# Exploring side-chain changes in a minibinder

The target is a TfoX N-terminal domain-containing protein from Clostridia.

Target sequence: MASSLEYVQHVAAQLSGAGAISYKKLFGEYGLWCGGTFFGTVENNQFYIKVTEAGHKHLPEAEPVAPHGGRPGMYLVEELDDREFLTALVLDTCSQLPEPPQPKQSVSKPSQPKSGKRIS

Starting binder sequence: QELSDEQLAEGYQLYQFLNAGRVPEDYAKMSKKQRRKFLKKLSKKNREELEFAHRAYQEYERRKANQ

Here is the predicted structure of the unmutated complex.
């Protein structure tokens, strides 16, 4: 079964302490970005975050999983109520992930925080 | 050249999603036969998004190699 818009909106709200959270639907599931950095997914109404060393410190007992059947590269995140924990987890995870491509010149990005849309 | 900087960033983000969650292996590393078989399973909309994402990834990698 796919992920619902209502669930991903809830996840995004719980993660909002980390910054500008955006999501995009693909194949019935959702990708998650913070300030343009891809850090996780919502799949089958569960939140997954990319495995990083910094993020692992917040999830010391987690095992990497593959929600899509490929190589394990994600942690299932079951805690969605502790916003301080989630903020630290997302910020630390993003600190070890690639920055998105940027224009050579600094140009204002038009995006706004909105459901179902890329933000900036 | 055909992709604006904004389209490149959007497509690269979609490619990251694809490789984290939706295909059995890295789409760019699939053989042509594997890609064709996988694409046949997708709706038109999802196929177009995947092809856009893959094109943006290729362009991003090309620009990175030329830095």
């Amino acid at each position: 079964m796919a992920s619902s818009l209502e669930y991903v909106q809830h996840v995004a709200a719980q993660l909002s302490g980390a910054g500008a959270i955006s999501y995009k639907k693909l194949f019935g599931e959702y990708g998650l970005w913070c300030g343009g950095t891809f850090f996780g997914t919502v799949e089958n109404n569960q939140f997954y975050i990319k495995v990083t060393e910094a993020g692992h410190k917040h999830l010391p007992e987690a095992e990497p999983v593959a929600p899509h059947g490929g190589r394990p590269g994600m942690y299932l995140v079951e805690e969605l109520d502790d916003r301080e924990f989630l903020t630290a987890l997302v910020l630390d995870t993003c600190s070890q992930l690639p920055e998105p491509p940027q224009p050579k010149q600094s140009v204002s990005k038009p995006s706004q925080p909105k459901s179902g849309k890329r933000i900036s | 050249q055909e992709l604006s900087d904004e389209q490149l960033a959007e497509g690269y983000q979609l490619y990251q999603f694809l490789n984290a969650g939706r295909v059995p292996e890295d789409y760019a590393k699939m053989s042509k036969k594997q890609r064709r078989k996988f694409l046949k399973k997708l709706s038109k909309k999802n196929r177009e998004e995947l092809e856009f994402a893959h094109r943006a990834y290729q362009e991003y990698e090309r620009r990175k190699a030329n830095q």

Every structure and outcome here is computed, and none has been measured.

## Trial 1: Q16L and F17Q

In the binder's first helix, Gln16 rests on target Phe38, while Phe17 covers target strand residues Leu26, Tyr30, Gly31, Phe38 and Thr41. Changing them to leucine and glutamine is expected to hurt. No reliable pose emerges, perhaps because a polar amide poorly replaces a ring on this largely hydrophobic patch.

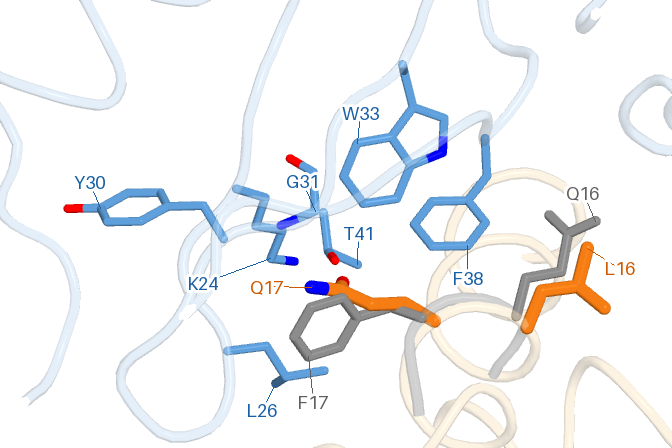
F17Q and Q16L (old side chains gray, new orange) near target Leu26, Tyr30 and Phe38 (blue). These views use one predicted model apiece and draw its polar contacts as dashes; the discussion ignores those that don't recur across predictions.

## Trial 2: Y12I, Q13I and Q16Y

Binder Tyr12, Gln13 and Gln16 touch target Pro101, Trp33 and Phe38, respectively. With these changes, predicted binding is reduced. The binder's placement is uncertain, though two beta-branched isoleucines may strain its helix.

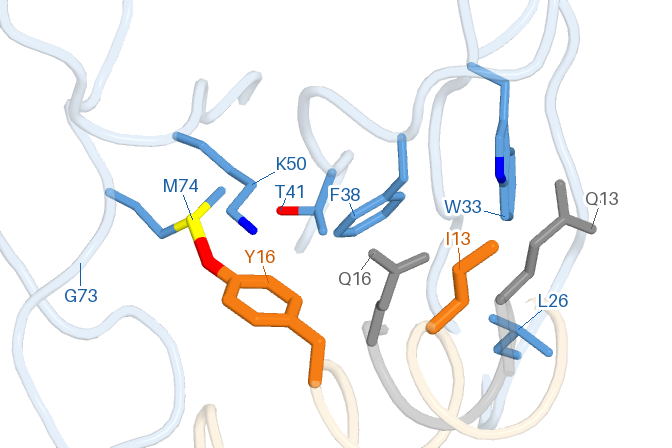
Q13I and Q16Y near target Trp33 and Phe38.

## Trial 3: G21N, R22M and E49W

Binder loop residue Arg22 packs against target Phe27 and forms salt bridges with Glu29 and Glu43. Binder Gly21 grazes target His68, and Glu49 has no lasting contact. The variant is computed to be unfavorable. It has no dependable pose, possibly because the loop needs glycine's flexibility.

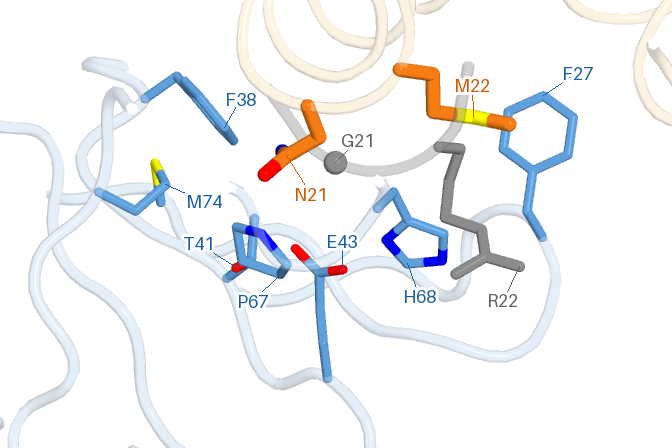
R22M and G21N near target Phe27, Glu43 and His68.

## Trial 4: D5Y and V23G

Binder Asp5 only brushes target Pro103, and Val23 has no regular partner. This variant is expected to be a weaker binder. Its docking is unresolved, and such sparse contacts do not explain the loss.

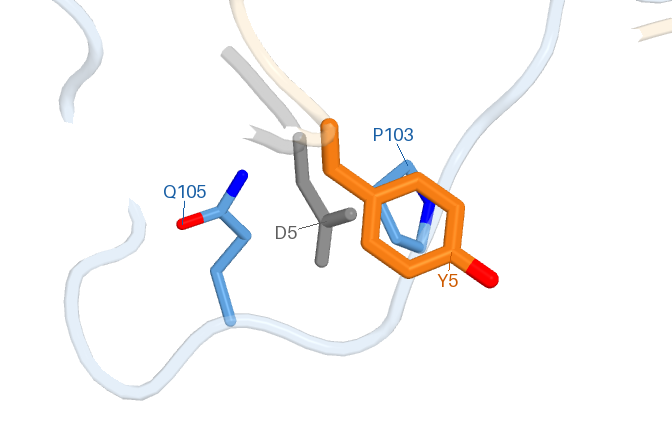
D5Y near target Pro103 and Gln105.

## Trial 5: A9I and R22F

Binder Ala9, in the first helix, just reaches target Pro101, while Arg22 meets target Phe27, Glu29 and Glu43. With isoleucine and phenylalanine, the design is predicted to bind much more tightly and becomes the baseline.

The pose shifts. Ile9 lies along target Pro101, Gln102 and Pro103, and Phe22 against target Phe27, Glu29, Glu43 and His68. Binder Glu25 gains a salt bridge to target Arg71, while binder Gln13 and Leu18 reach target Pro101 and Leu26. Added nonpolar packing may outweigh arginine's lost salt bridges, but neither change can be credited alone.

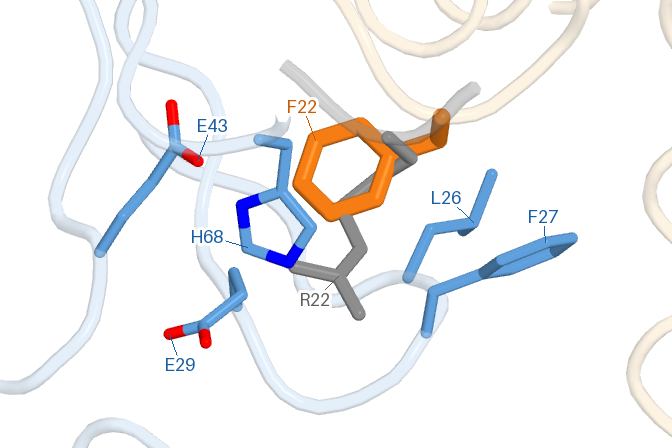
R22F near target Phe27, Glu29, Glu43 and His68.

## Trial 6: Q1H, E49L and Y60L

In the binder's third helix, Glu49 now touches target Leu26, and Tyr60 contacts target Pro101 and Gln102, hydrogen-bonding to the latter's backbone. Binder Gln1 has no steady partner. The changes are computed to be strongly unfavorable. Leu49 keeps its contact, Leu60 moves to target Pro103, and binder Ile9 and Gln13 leave Pro101. A looser hold on this proline-rich loop may contribute.

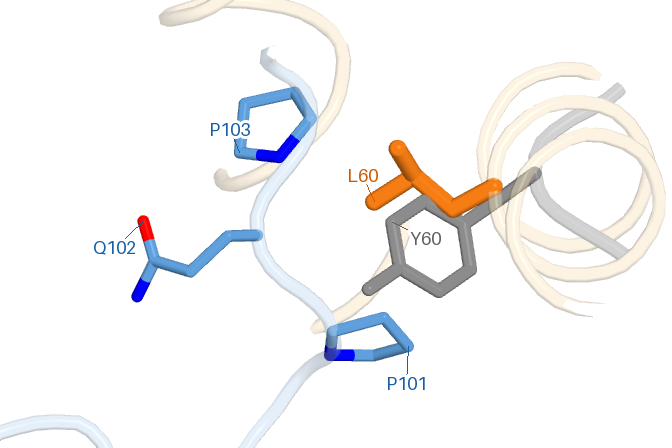
Y60L near target Pro101, Gln102 and Pro103.

## Trial 7: D5Y and F22W

Binder Asp5 sits against target Pro103, and Phe22 among target Phe27, Glu29, Glu43 and His68. Enlarging both is expected to hurt considerably. Tyr5 stays on Pro103, and Trp22 hydrogen-bonds to Glu43 but loses Glu29. The bulk may be displacing the binder, whose Gln13 loses a hydrogen bond to the backbone of target Gly36.

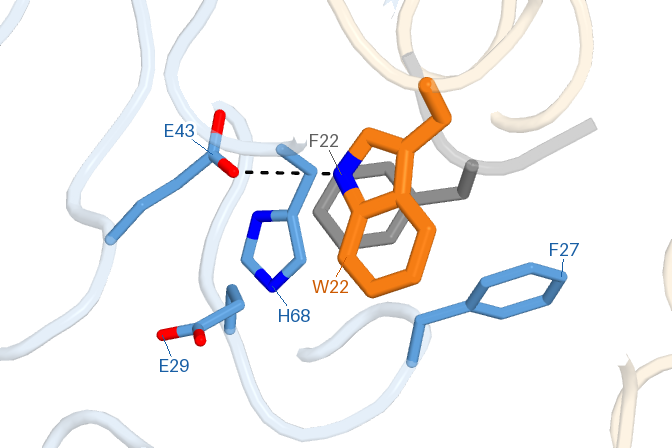
F22W near target Phe27, Glu43 and His68.

## Trial 8: Q13K, F17D and Y60E

Binder Gln13 contacts target Trp33, Gly36 and Pro101, Phe17 covers the strand patch, and Tyr60 meets the proline-rich loop. When all three become charged, predicted binding is greatly reduced. No convincing complex forms, plausibly because burying aspartate on the hydrophobic patch is costly.

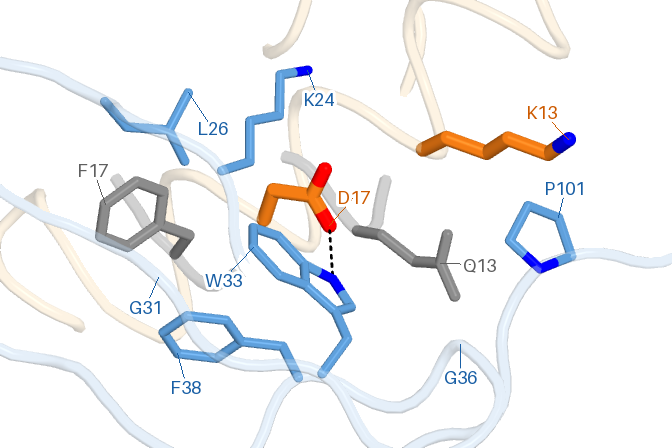
F17D and Q13K near target Leu26, Trp33 and Phe38.

## Trial 9: F22L and Q67W

Binder Phe22 touches target Phe27, Glu29, Glu43 and His68, and the terminal Gln67 touches target Lys104. The variant is predicted to bind more weakly. Trp67 keeps Lys104, while Leu22 contacts target Leu26, Phe27 and Glu29. Losing Glu43, His68 and binder Glu25's salt bridge may account for the decline.

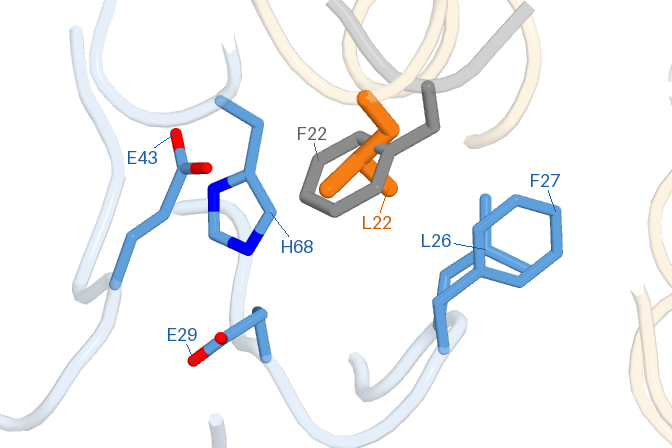
F22L near target Leu26, Phe27 and Glu29.

## Trial 10: N46M and Y60I

From the binder's third helix, Asn46 reaches target Phe27, and Tyr60 reaches target Pro101 and Gln102. Replacing them is computed to be unfavorable. Met46 finds no stable partner, and Ile60 retains only Pro101. The pose shifts, suggesting that the original pair helps position the binder.

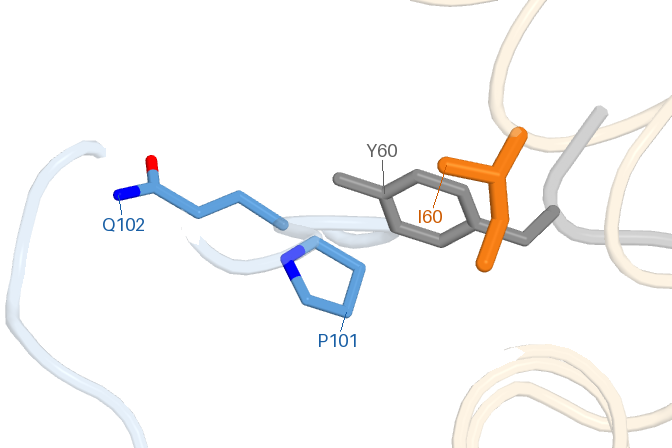
Y60I near target Pro101 and Gln102.

## Trial 11: F17D, L18G and N46D

Binder Phe17 covers the strand patch, Leu18 touches target Leu26 and Phe27, and Asn46 also meets Phe27. The result is expected to be a far weaker binder. It cannot be placed with confidence, probably because two hydrophobic side chains vanish and glycine loosens the helix.

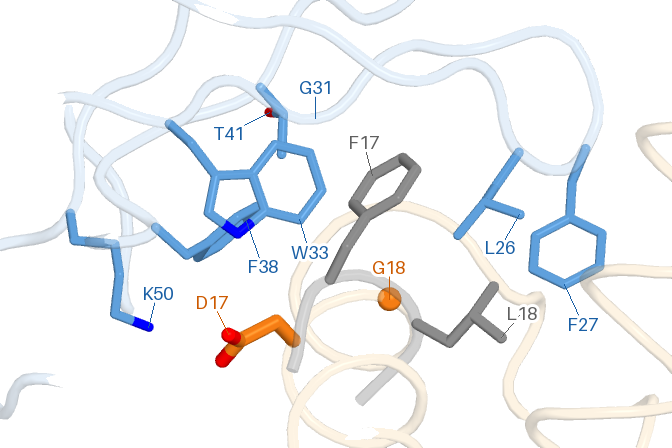
F17D and L18G near target Leu26, Phe27 and Phe38.

## Trial 12: Q16L and Q67W

Binder Gln16 leans on target Phe38, and Gln67 on target Lys104. Making both hydrophobic is expected to hurt badly. The model settles on no trustworthy pose, and the contacts offer no clear reason.

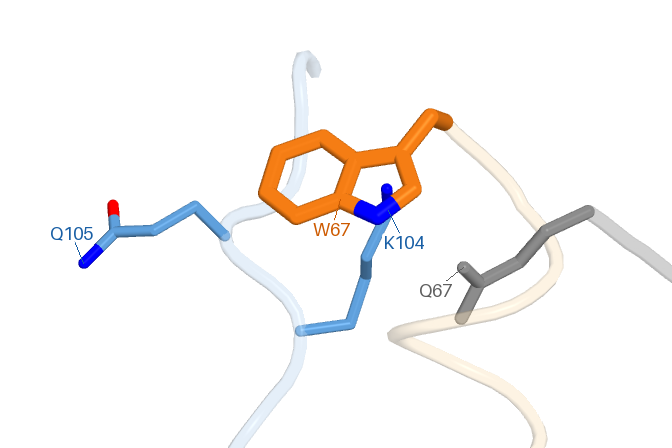
Q67W, overlaid on the baseline's pose, near target Lys104 and Gln105.

## Trial 13: D5R and F22S

Binder Asp5 contacts target Pro103, and Phe22 fills the site by target Phe27 and His68. With arginine and serine, predicted binding is sharply reduced. The pose is uncertain, and serine may be too small and polar for this site.

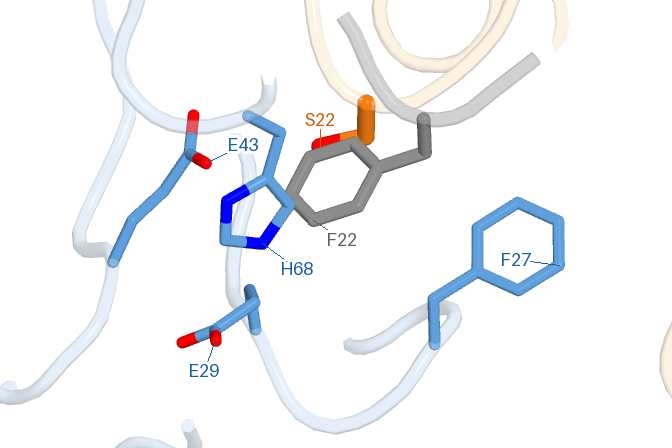
F22S near target Phe27, Glu29, Glu43 and His68.

## Trial 14: E25K and Y60R

Binder Glu25 pairs with target Arg71, while Tyr60 holds target Pro101 and Gln102. Two positive replacements are computed to be highly unfavorable. Lys25 makes no lasting contact, and Arg60 keeps only Pro101. The charge reversal likely turns attraction to Arg71 into repulsion.

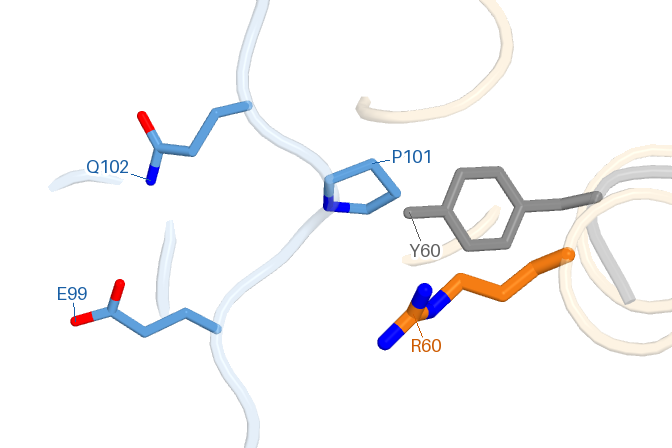
Y60R near target Glu99, Pro101 and Gln102.

## Trial 15: Y12F, Q13K and F22Y

Binder Tyr12 touches target Pro101, Gln13 bonds to target Gly36, and Phe22 adjoins target Phe27. This design is predicted to bind much more weakly. Phe12 adds target Pro100, Lys13 meets target Trp33 and Gly36 without the hydrogen bond, and Tyr22 bonds to target Glu43. Binder Tyr60 also loses its bond to the target backbone, so the gains may not repay the losses.

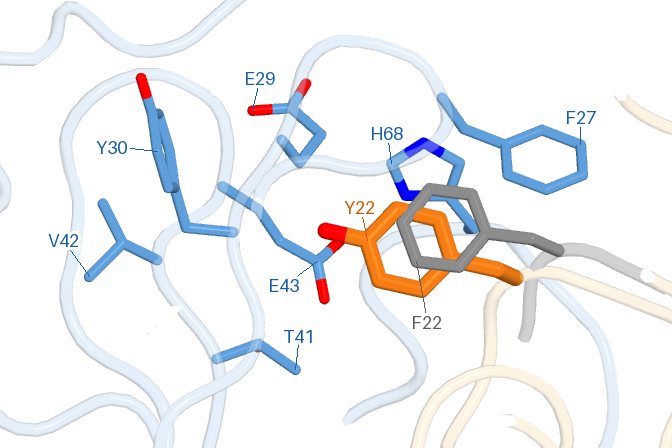
F22Y near target Phe27, Glu43 and His68.

## Trial 16: Q16M and F17L

Binder Gln16 and Phe17 share target Phe38, with Phe17 spanning the wider strand patch. The changes are expected to hurt substantially. No clear binding mode remains, hinting that hydrophobicity alone cannot replace the ring, although losing Gln16 may also matter.

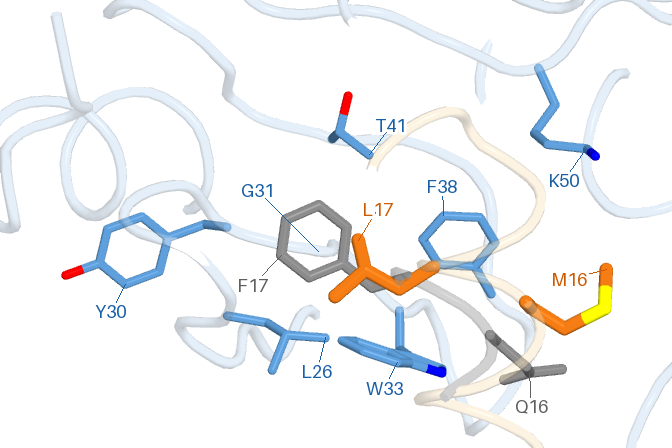
F17L and Q16M near target Leu26, Trp33 and Phe38.

## Trial 17: Q13R and Y60L

Binder Gln13 contacts target Trp33, Gly36 and Pro101, and Tyr60 contacts target Pro101 and Gln102. Predicted binding is improved, and both changes join the baseline.

Arg13 packs against and hydrogen-bonds with both Trp33 and Gly36, while Leu60 spans target Pro101 and Pro103. Arginine's long chain and guanidinium group may supply bonding that lysine did not. Since Y60L also appeared in an unfavorable trial, Arg13 is the likelier contributor, though it is not tested alone.

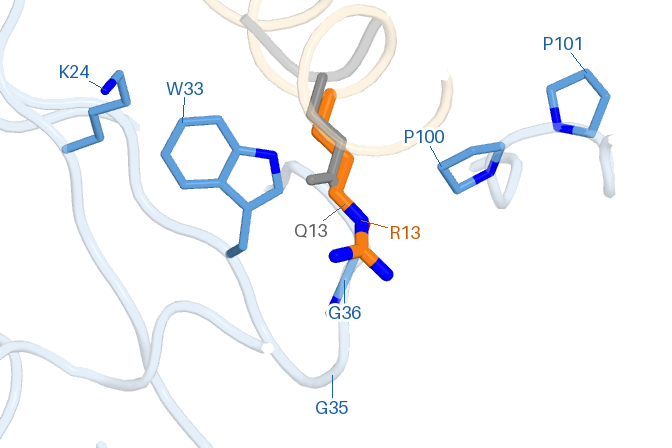
Q13R near target Trp33, Gly36 and Pro101.

## Trial 18: E6N, F22L and E48K

Binder Glu6 and Glu48 have no persistent contacts, while Phe22 meets target Phe27, Glu29, Glu43 and His68. The variant is expected to be a stronger binder, and all three changes are kept.

Leu22 touches Phe27 and His68, and binder Val23 and Phe17 pick up target Phe27 and Glu29, though Arg13 loses its hydrogen bond with Trp33. F22L fared differently in trial 9, so its effect may depend on context, or the other changes may drive the gain.

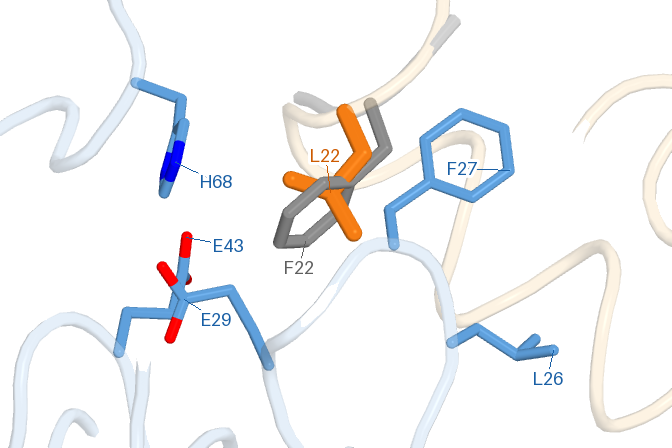
F22L near target Phe27 and His68.

## Trial 19: Q16S, F17S and L22M

Binder Gln16 and Phe17 lie on the target's strands, and Leu22 on target Phe27 and His68. These changes are computed to be very unfavorable. No credible pose is found, probably because two small serines leave the hydrophobic patch uncovered.

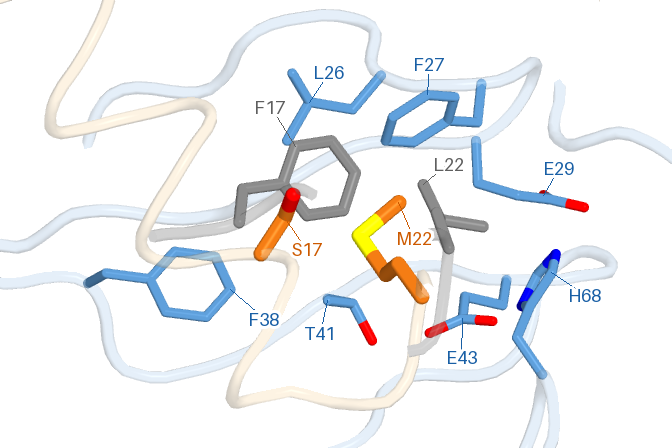
F17S and L22M near target Leu26, Phe27 and Phe38.

## The resulting design

The best design carries E6N, A9I, Q13R, R22L, E48K and Y60L. It has a confidently modelled interface and is predicted to bind far more tightly than the starting binder.

Final sequence: QELSDNQLIEGYRLYQFLNAGLVPEDYAKMSKKQRRKFLKKLSKKNRKELEFAHRAYQELERRKANQ

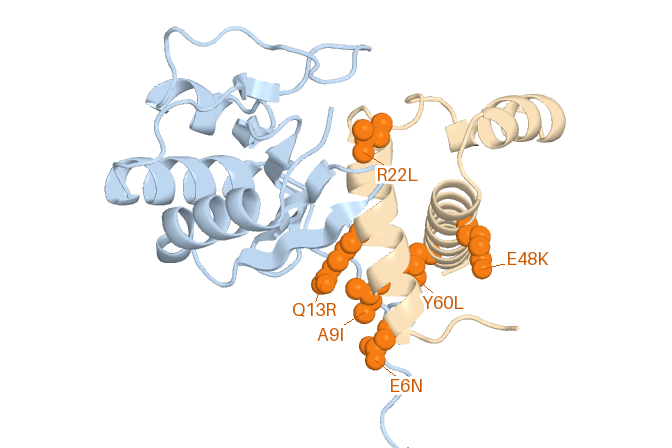
The final complex, with the target pale blue, the binder pale orange and changed side chains as orange spheres.

## What this target wants from a binder

The predictions favor a helix that lays Phe17 across the target's strands around Leu26, Trp33 and Phe38, supported by binder Leu14, Gln16, Leu18 and Ala20. Every variant changing Gln16 or Phe17 loses its defined pose, although none changes either alone.

Around this core, they favor binder Arg13 against target Trp33 and Gly36, and Ile9, Tyr12 and Leu60 along the target's proline-rich loop. Binder position 22 suits phenylalanine or, in some contexts, leucine beside target Phe27 and His68, and an acidic position 25 complements target Arg71.

Since all changes come in groups, the cautions are tentative. The predictions argue against small or polar residues at binder position 17, lysine at 13 or 25, serine, tyrosine or tryptophan at 22, and a charge at 60.